Biochemist: The target is a DUF3211 domain-containing protein from Sulfolobaceae, with this sequence: MNKSITINTSHDRQSLLIILSDPKFVLPKLFPPIKEVEVENDSFNAHGRFMAMSFNMHGNVLRGADLVYAFYLSAGGGMGQGKLTMRIKEREINLEFEYDGWMERMSGIFFMDRWFSGFARRLDEDVRMERIKRKI

The starting minibinder is: DEEDEGVEVTDEDIADAVEFARAMARYFRRRGGDAGARAFLSALLTGDNDPIDSFSPDDRDLARTALRMPHRVLRLLRRRLRRQ

In silico complex, binder last:
């Protein structure tokens, strides 16, 4: 499945690049079932829960001109893989998400539109609070 | 609540399951009208897959996957959906 959205933002590109490169910020806010994220250098491990079903996500953040989260997902019912690309412009963020495997059809039917819309709706406030916390 | 529970089912788990069931029922309504939605909900509420056996192979596989919730979640979901 493939999902793309464009988010307008009042935040500057530099602040967005710093904050959106952090899996601890992005993953739980974009995917609410993700509850815990551990980061080591460019790698991350995340743990999530949905309807009492546990899953794990392992991946890397690639920090170039765009931000790319490339990951694998494992759960009791199977495996999946995905890629989140964030193209950050001066007042605009384009998110592109690709995923296949475990719960691909059901996530496309139910989860992705709601989760991505929620992330987009809260982005400016969540980034504002994070900038205050980090003093940037 | 019982002391021997191995996994604690939260209010969030049940709320997510309700929204999931509603989304799946809407999907099957788009695919097979009210009869499709009723077939999915009947299988969900009773545990009897006979109503979804007539779905297309792809829709049947999707419905079966959607019905494979943890048993404790499914039991509490059924209670919530049946209360009227």
């Amino acid at each position: 499945m493939n999902k793309s959205i464009t988010i307008n933002t009042s935040h500057d590109r530099q602040s967005l690049l710093i904050i959106l490169s952090d899996p601890k910020f992005v993953l739980p806010k974009l995917f609410p079932p993700i509850k815990e994220v551990e980061v080591e250098n460019d790698s991350f491990n995340a743990h999530g829960r949905f309807m009492a079903m546990s899953f794990n996500m392992h991946g890397n953040v690639l920090r170039g001109a765009d931000l790319v989260y490339a990951f694998y997902l494992s759960a009791g019912g199977g495996m999946g893989q995905g890629k989140l690309t964030m193209r950050i412009k001066e007042r605009e963020i384009n998110l592109e998400f690709e995923y296949d495997g475990w719960m691909e059809r059901m996530s496309g039917i139910f989860f992705m539109d709601r989760w991505f819309s929620g992330f987009a709706r809260r982005l400016d406030e969540d980034v504002r609070m994070e900038r205050i916390k980090r003093k940037i | 609540d019982e002391e021997d529970e191995g996994v604690e089912v939260t209010d969030e788990d049940i709320a997510d399951a309700v929204e999931f069931a509603r989304a799946m029922a809407r999907y099957f309504r788009r695919r097979g009208g009210d009869a499709g939605a009723r077939a999915f909900l009947s299988a969900l509420l009773t545990g009897d897959n006979d109503p979804i056996d007539s779905f297309s192979p792809d829709d049947r596989d999707l419905a079966r996957t959607a019905l494979r919730m943890p048993h404790r979640v499914l039991r509490l979901l059924r209670r919530r959906l049946r209360r009227q």

Structural biologist: Every structure and outcome here is a computed prediction, not a laboratory measurement.

Biochemist: Gain, loss or no change from M24L in the binder?

Structural biologist: A predicted loss, so the starting sequence remains the working design. Met24, in the binder's first helix, rests against the target's Met106, whereas leucine finds no steady partner. The shorter, branched side chain may not reach as far.

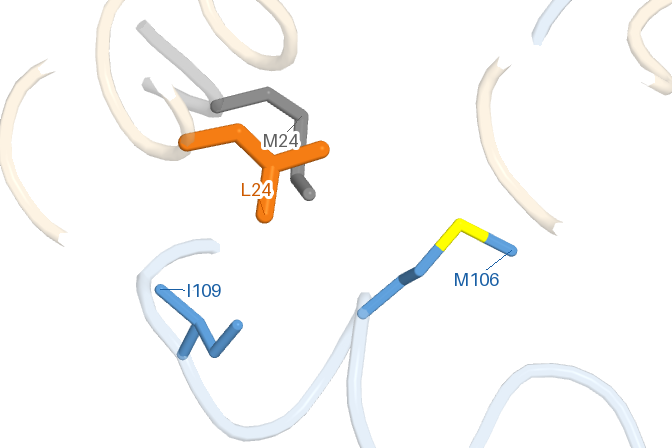
M24L beside target Met106 and Ile109, with the old side chain gray, the new one orange and target residues blue. Throughout, dashed lines are the polar contacts of just the one model drawn; only those that persist from model to model count as bonds in the text.

Biochemist: What should D13R do to target engagement?

Structural biologist: Probably weaken it greatly, so it is dropped. Asp13, in the binder's first helix, forms a salt bridge with target Arg49, touches Met51 and Ala52, and hydrogen bonds to the Ala52 backbone. With arginine, the binder cannot be placed reliably. A positive charge facing Arg49 plausibly turns attraction into repulsion.

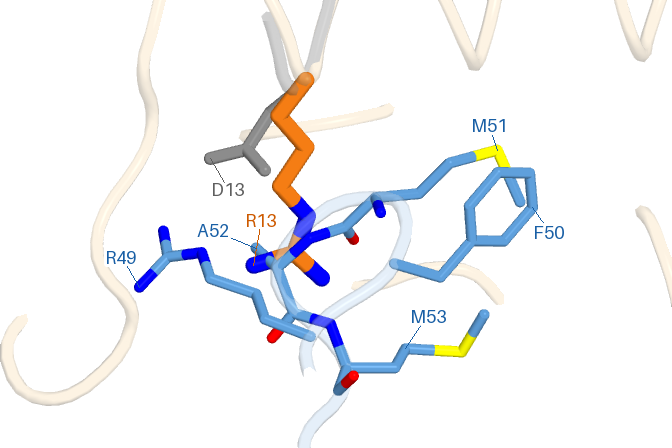
D13R laid onto the earlier pose, with target residues Arg49 through Met53.

Biochemist: Is binding impaired by L62F?

Structural biologist: Not at all; it is predicted to improve, and Phe62 joins the working design. From the binder's third helix, leucine touches target Arg105 and Met106. Phenylalanine also reaches Ile109 and Phe110, which suggests fuller coverage of this largely hydrophobic helix. Elsewhere, binder Met69 picks up target Phe50 and Met51, while binder Thr65 and Pro70 lose contacts.

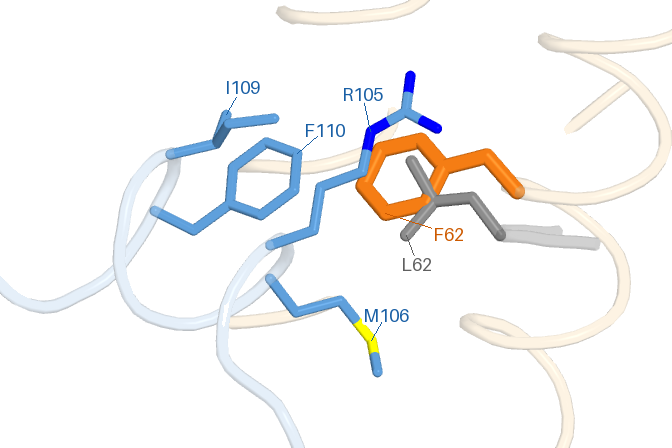
L62F with target Arg105, Met106, Ile109 and Phe110.

Biochemist: With Phe62 present, does M24L leave binding unchanged?

Structural biologist: Yes, predicted binding is about the same, and Met24 stays. The methionine now lies against target Phe110, a contact leucine can also make. That different partner may explain why the earlier penalty disappears.

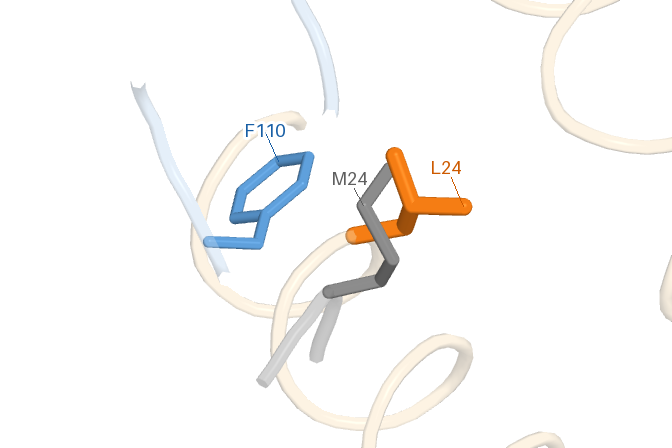
M24L with target Phe110.

Biochemist: Is A23S a gain, a loss or neither?

Structural biologist: A large predicted loss, so it is not kept. Both alanine and serine touch target Phe110 from the first helix. Farther away, binder Met69 loses target Phe50 and Met103, and binder Arg72 loses its hydrogen bond to the target's Ala52 backbone. The local contact doesn't explain so large a drop, though those distant losses might.

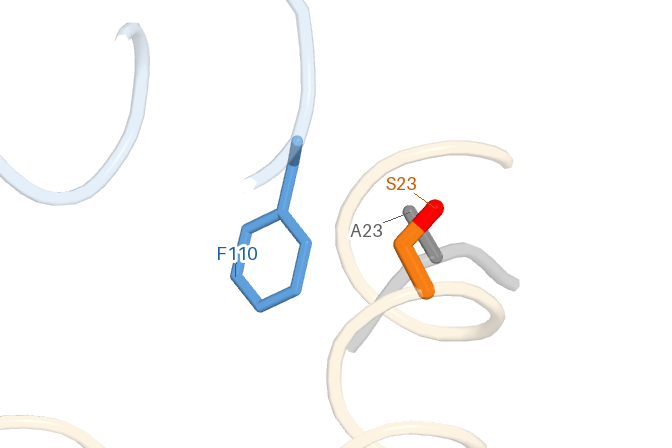
A23S with target Phe110.

Biochemist: Predict the consequence of pairing D13R with M24K.

Structural biologist: Probably far weaker engagement, and neither is kept. No trustworthy bound arrangement emerges. The pair removes the acid that faces target Arg49 and puts a charge where methionine met target Phe110. D13R is very damaging alone in the earlier round, so the lysine's share is unclear.

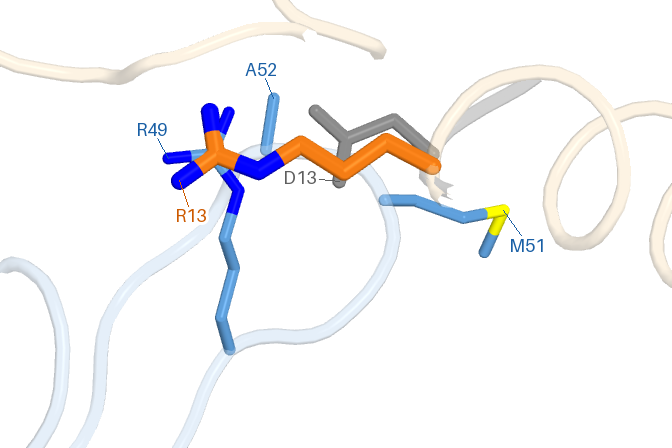
D13R laid onto the earlier pose, with target Arg49, Met51 and Ala52.

Biochemist: Do F20D and D58M together impair binding?

Structural biologist: Yes, severely in the prediction, so both are dropped. Phe20, in the binder's first helix, nestles against target Met51, Met106 and Phe111; aspartate keeps only Phe111. In the third helix, Asp58 gives up a salt bridge to target Arg105, and its replacement touches Met106. The binder shifts, and its Asp13 loses the hydrogen bond to target Ala52. Charge in a hydrophobic patch and the missing salt bridge could both contribute.

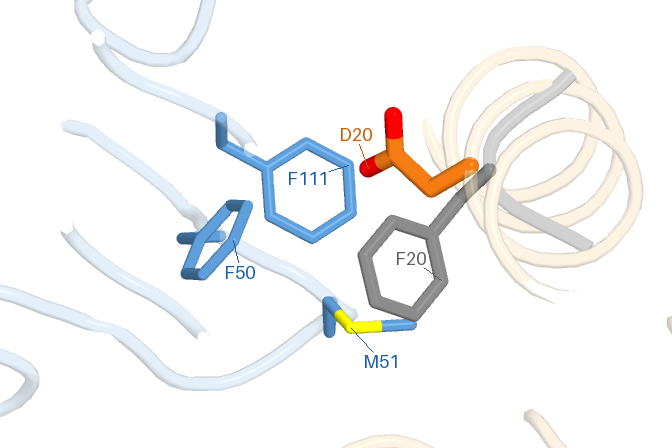
F20D with the old binder laid onto the new pose, near target Phe50, Met51 and Phe111.

Biochemist: Does M24L combined with P70I leave binding unchanged?

Structural biologist: No, predicted binding goes up, and both enter the working design. Leu24 retains the contact with target Phe110. Binder Pro70 has no steady partner, and isoleucine only grazes target Met51, but binder Asp59, Thr65 and Met69 gain contacts with target Arg105, Met106 and Met53, respectively. Since M24L alone is neutral on this background, P70I seems to make the difference, perhaps because removing proline lets the third helix settle better.

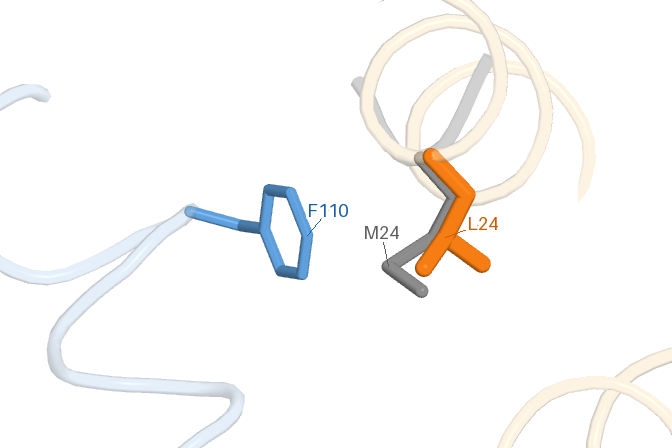
M24L with target Phe110.

Biochemist: Gain, loss or no change from D13Q with D59A?

Structural biologist: A large computed loss, so neither stays. Glutamine merely brushes target Arg49, losing aspartate's salt bridge and its hydrogen bond to Ala52. Alanine at binder position 59 gives up the salt bridge to target Arg105. Charge pairing disappears at separate sites, so I can't assign the loss to either alone.

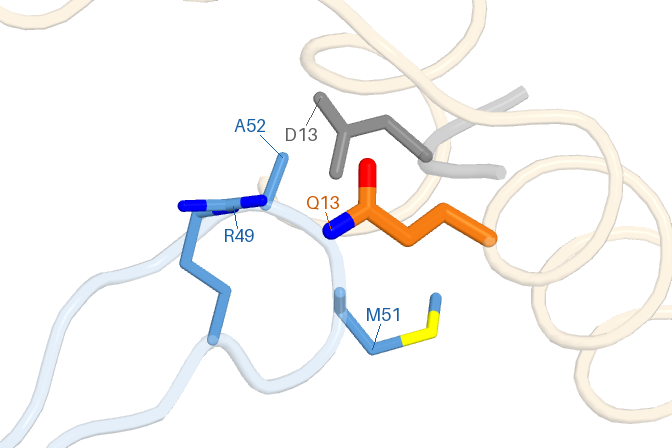
D13Q with target Arg49, Met51 and Ala52.

Biochemist: What would A23S do to engagement in the current working design?

Structural biologist: Probably very little, and Ala23 stays. Either side chain touches target Phe110, and this time the other contacts hold. The cost of serine apparently depends on the surrounding sequence, which now includes Leu24 and Ile70.

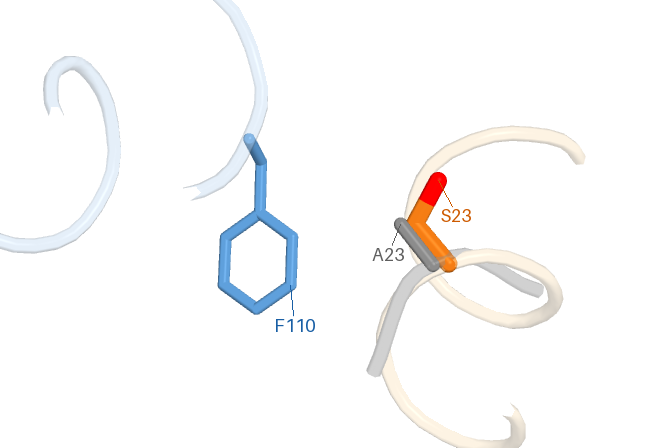
A23S with target Phe110.

Biochemist: Is binding impaired by R64E?

Structural biologist: No, it is predicted to be preserved, though the change is not adopted. Neither arginine nor glutamate at this third-helix position makes lasting contact with the target, which probably explains why reversing the charge matters so little.

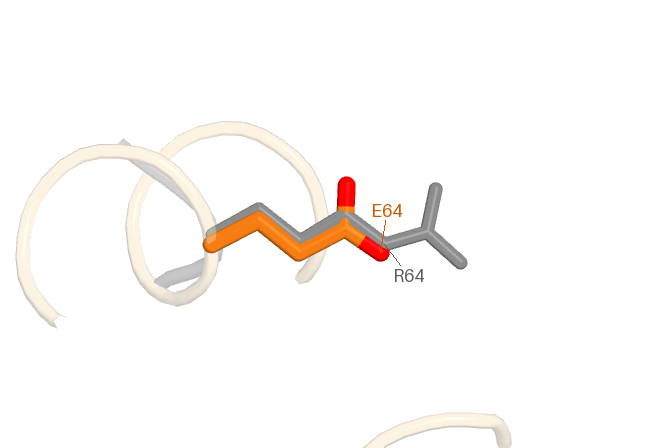
R64E, with no target residue close enough to draw.

Biochemist: Does A66E leave binding as it is?

Structural biologist: Yes, roughly, as modelled, so Ala66 remains. Alanine in the third helix just reaches target Met106, and glutamate lies more fully against it, presumably through its methylene groups. Binder Phe20 gains target Phe50 and Met103 but loses Phe110, while binder Thr65 and Met69 lose target Met106. These exchanges may cancel out.

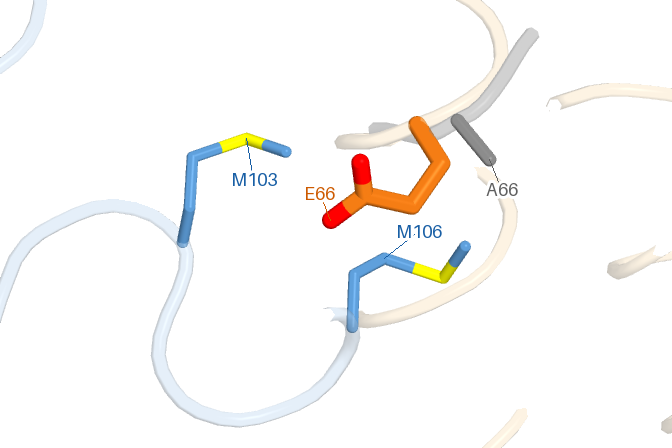
A66E with target Met103 and Met106.

Biochemist: Does I70Y bring a gain, a loss or neither?

Structural biologist: Neither, by prediction, and Ile70 stays. Both side chains only skim target Met51, so the larger ring seems to find little extra surface to cover.

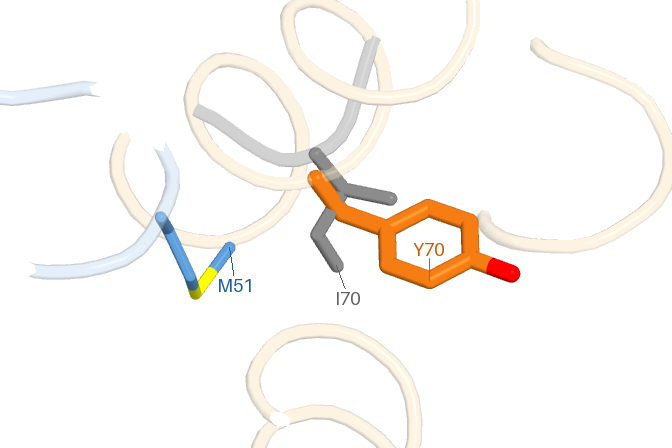
I70Y with target Met51.

Biochemist: Predict the effect of D13A plus F62V on engagement.

Structural biologist: Probably weaker engagement, so the pair is set aside. Binder Ala13 keeps target Met51 but cannot form the salt bridge to Arg49 or the hydrogen bond to Ala52. Binder Val62 keeps target Met106 and Phe110 while losing Arg105 and Ile109. The missing aspartate is a reasonable suspect, but this round doesn't separate the changes.

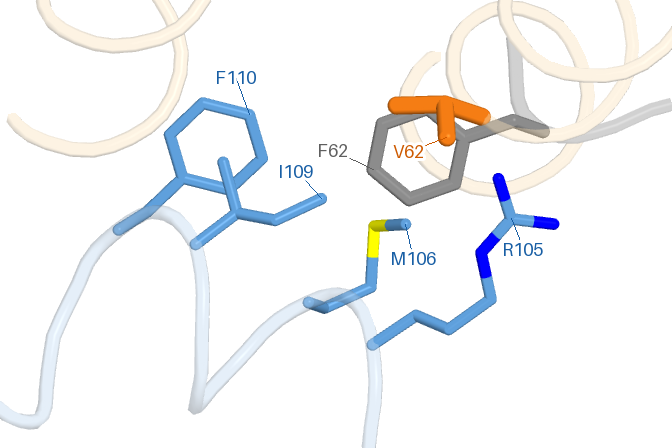
F62V with target Arg105, Met106, Ile109 and Phe110.

Biochemist: Is binding impaired by F20D with G32A?

Structural biologist: Yes, it is expected to fall sharply, and both are discarded. Binder Asp20 still touches target Met51 and Phe111 and gains a salt bridge to Arg114, but loses Met106 and Phe110. Binder Asp13 again loses its hydrogen bond to target Ala52. First-helix position 32 has no steady target contact either way. I infer that the salt bridge cannot replace the ring, although G32A is not tested alone.

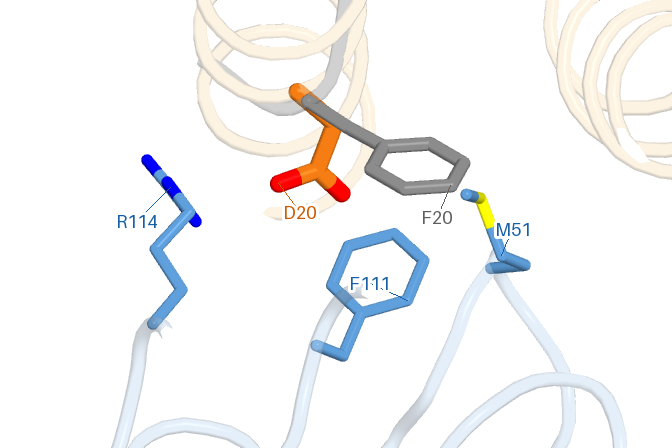
F20D with the old binder laid onto the new pose, near target Met51, Phe111 and Arg114.

Biochemist: Do T10D and A66V leave binding unchanged?

Structural biologist: Yes, approximately, in the prediction, so neither is carried forward. Binder position 10 sits in a loop and only grazes target Arg49, even as an acid. Binder Val66 meets target Met106 more fully than alanine does, but binder Thr65 loses that residue and binder Met69 loses target Met51, possibly offsetting any benefit.

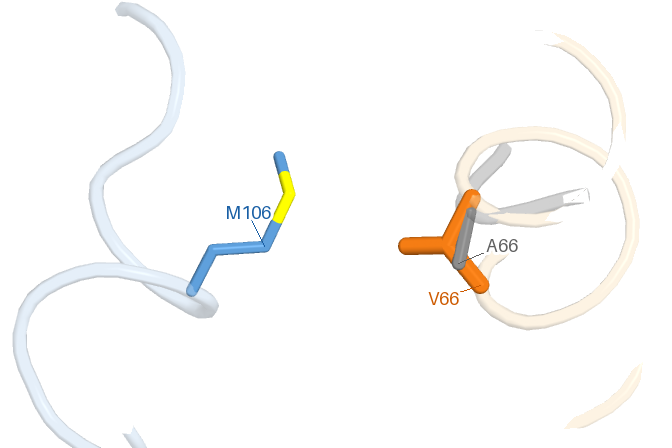
A66V with target Met106.

Biochemist: Gain, loss or no change from E19A?

Structural biologist: No appreciable change is predicted, and Glu19 stays. In this working design, the first-helix glutamate has only glancing contact with target Arg114, as does alanine, so there seems little to lose.

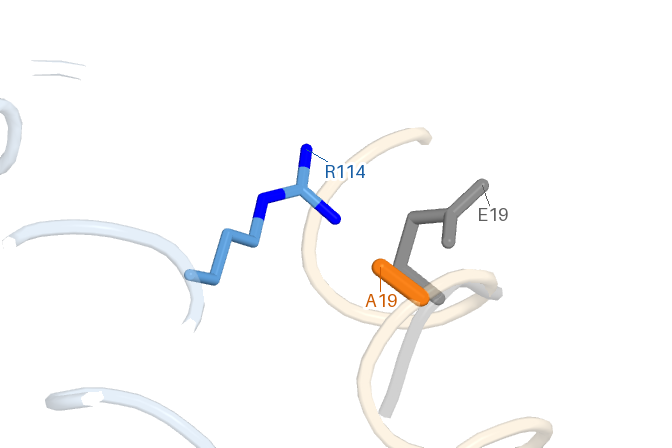
E19A with target Arg114.

Biochemist: What should A23S together with F62V do to engagement?

Structural biologist: Probably strengthen it, and both join the working design. Where binder Ala23 rests on target Phe110, serine lightly touches Phe110 and Arg114. Binder Val62 keeps target Arg105, Met106 and Phe110 but loses Ile109, and binder Tyr27 and Asp59 lose polar links to target Arg105. These contacts don't explain the gain. A23S alone is neutral on this background, which suggests valine helps, at least alongside serine.

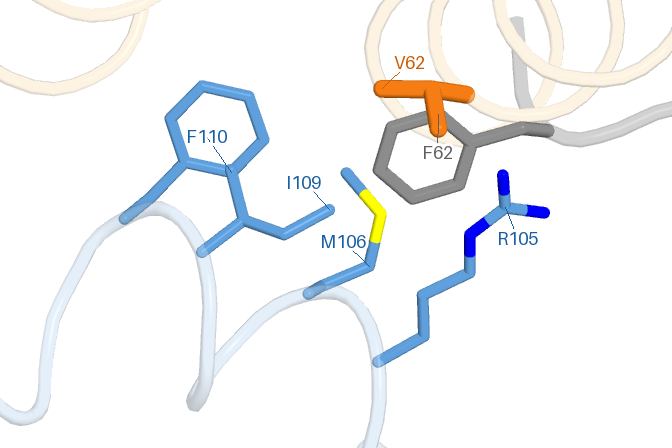
F62V with target Arg105, Met106, Ile109 and Phe110.

Biochemist: Which design comes out best overall?

Structural biologist: That one, which carries A23S, M24L, L62V and P70I relative to the start. Its predicted binding is far better, and its interface is modelled with confidence. Its sequence is: DEEDEGVEVTDEDIADAVEFARSLARYFRRRGGDAGARAFLSALLTGDNDPIDSFSPDDRDVARTALRMIHRVLRLLRRRLRRQ

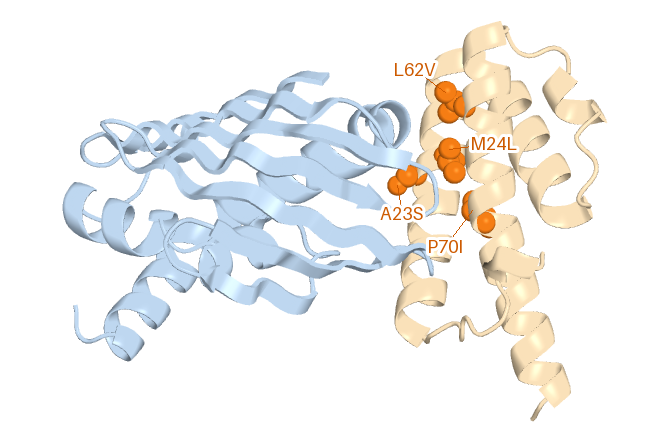
The whole final complex, with the target pale blue, the binder pale orange and side chains that differ from the start as orange spheres.

Biochemist: So what does this target want from a binder?

Structural biologist: The predictions favor a hydrophobic center bordered by acids. On the binder's first helix, they favor aspartate at 13, pairing with target Arg49 and the Ala52 backbone, and phenylalanine at 20, against target Met51, Met106, Phe110 and Phe111. Binder Leu24 and Tyr27 add cover over target Phe110.

On the third helix, they favor a hydrophobic residue at 62 facing target Met106 and Phe110. Bigger is not always better, since the best design has valine there. At 70, isoleucine or tyrosine appears preferable to proline. Around the edge, binder Glu12 pairs with target Lys35, and binder Asp58 and Asp61 with target Arg105, though no round isolates their value.

Avoid replacing Asp13 or putting an acid at 20, since every variant that does so is predicted to bind less well. The changes tried at 10, 19, 64 and 66 make little difference, and those at 23 and 24 need judging afresh whenever the rest of the binder changes.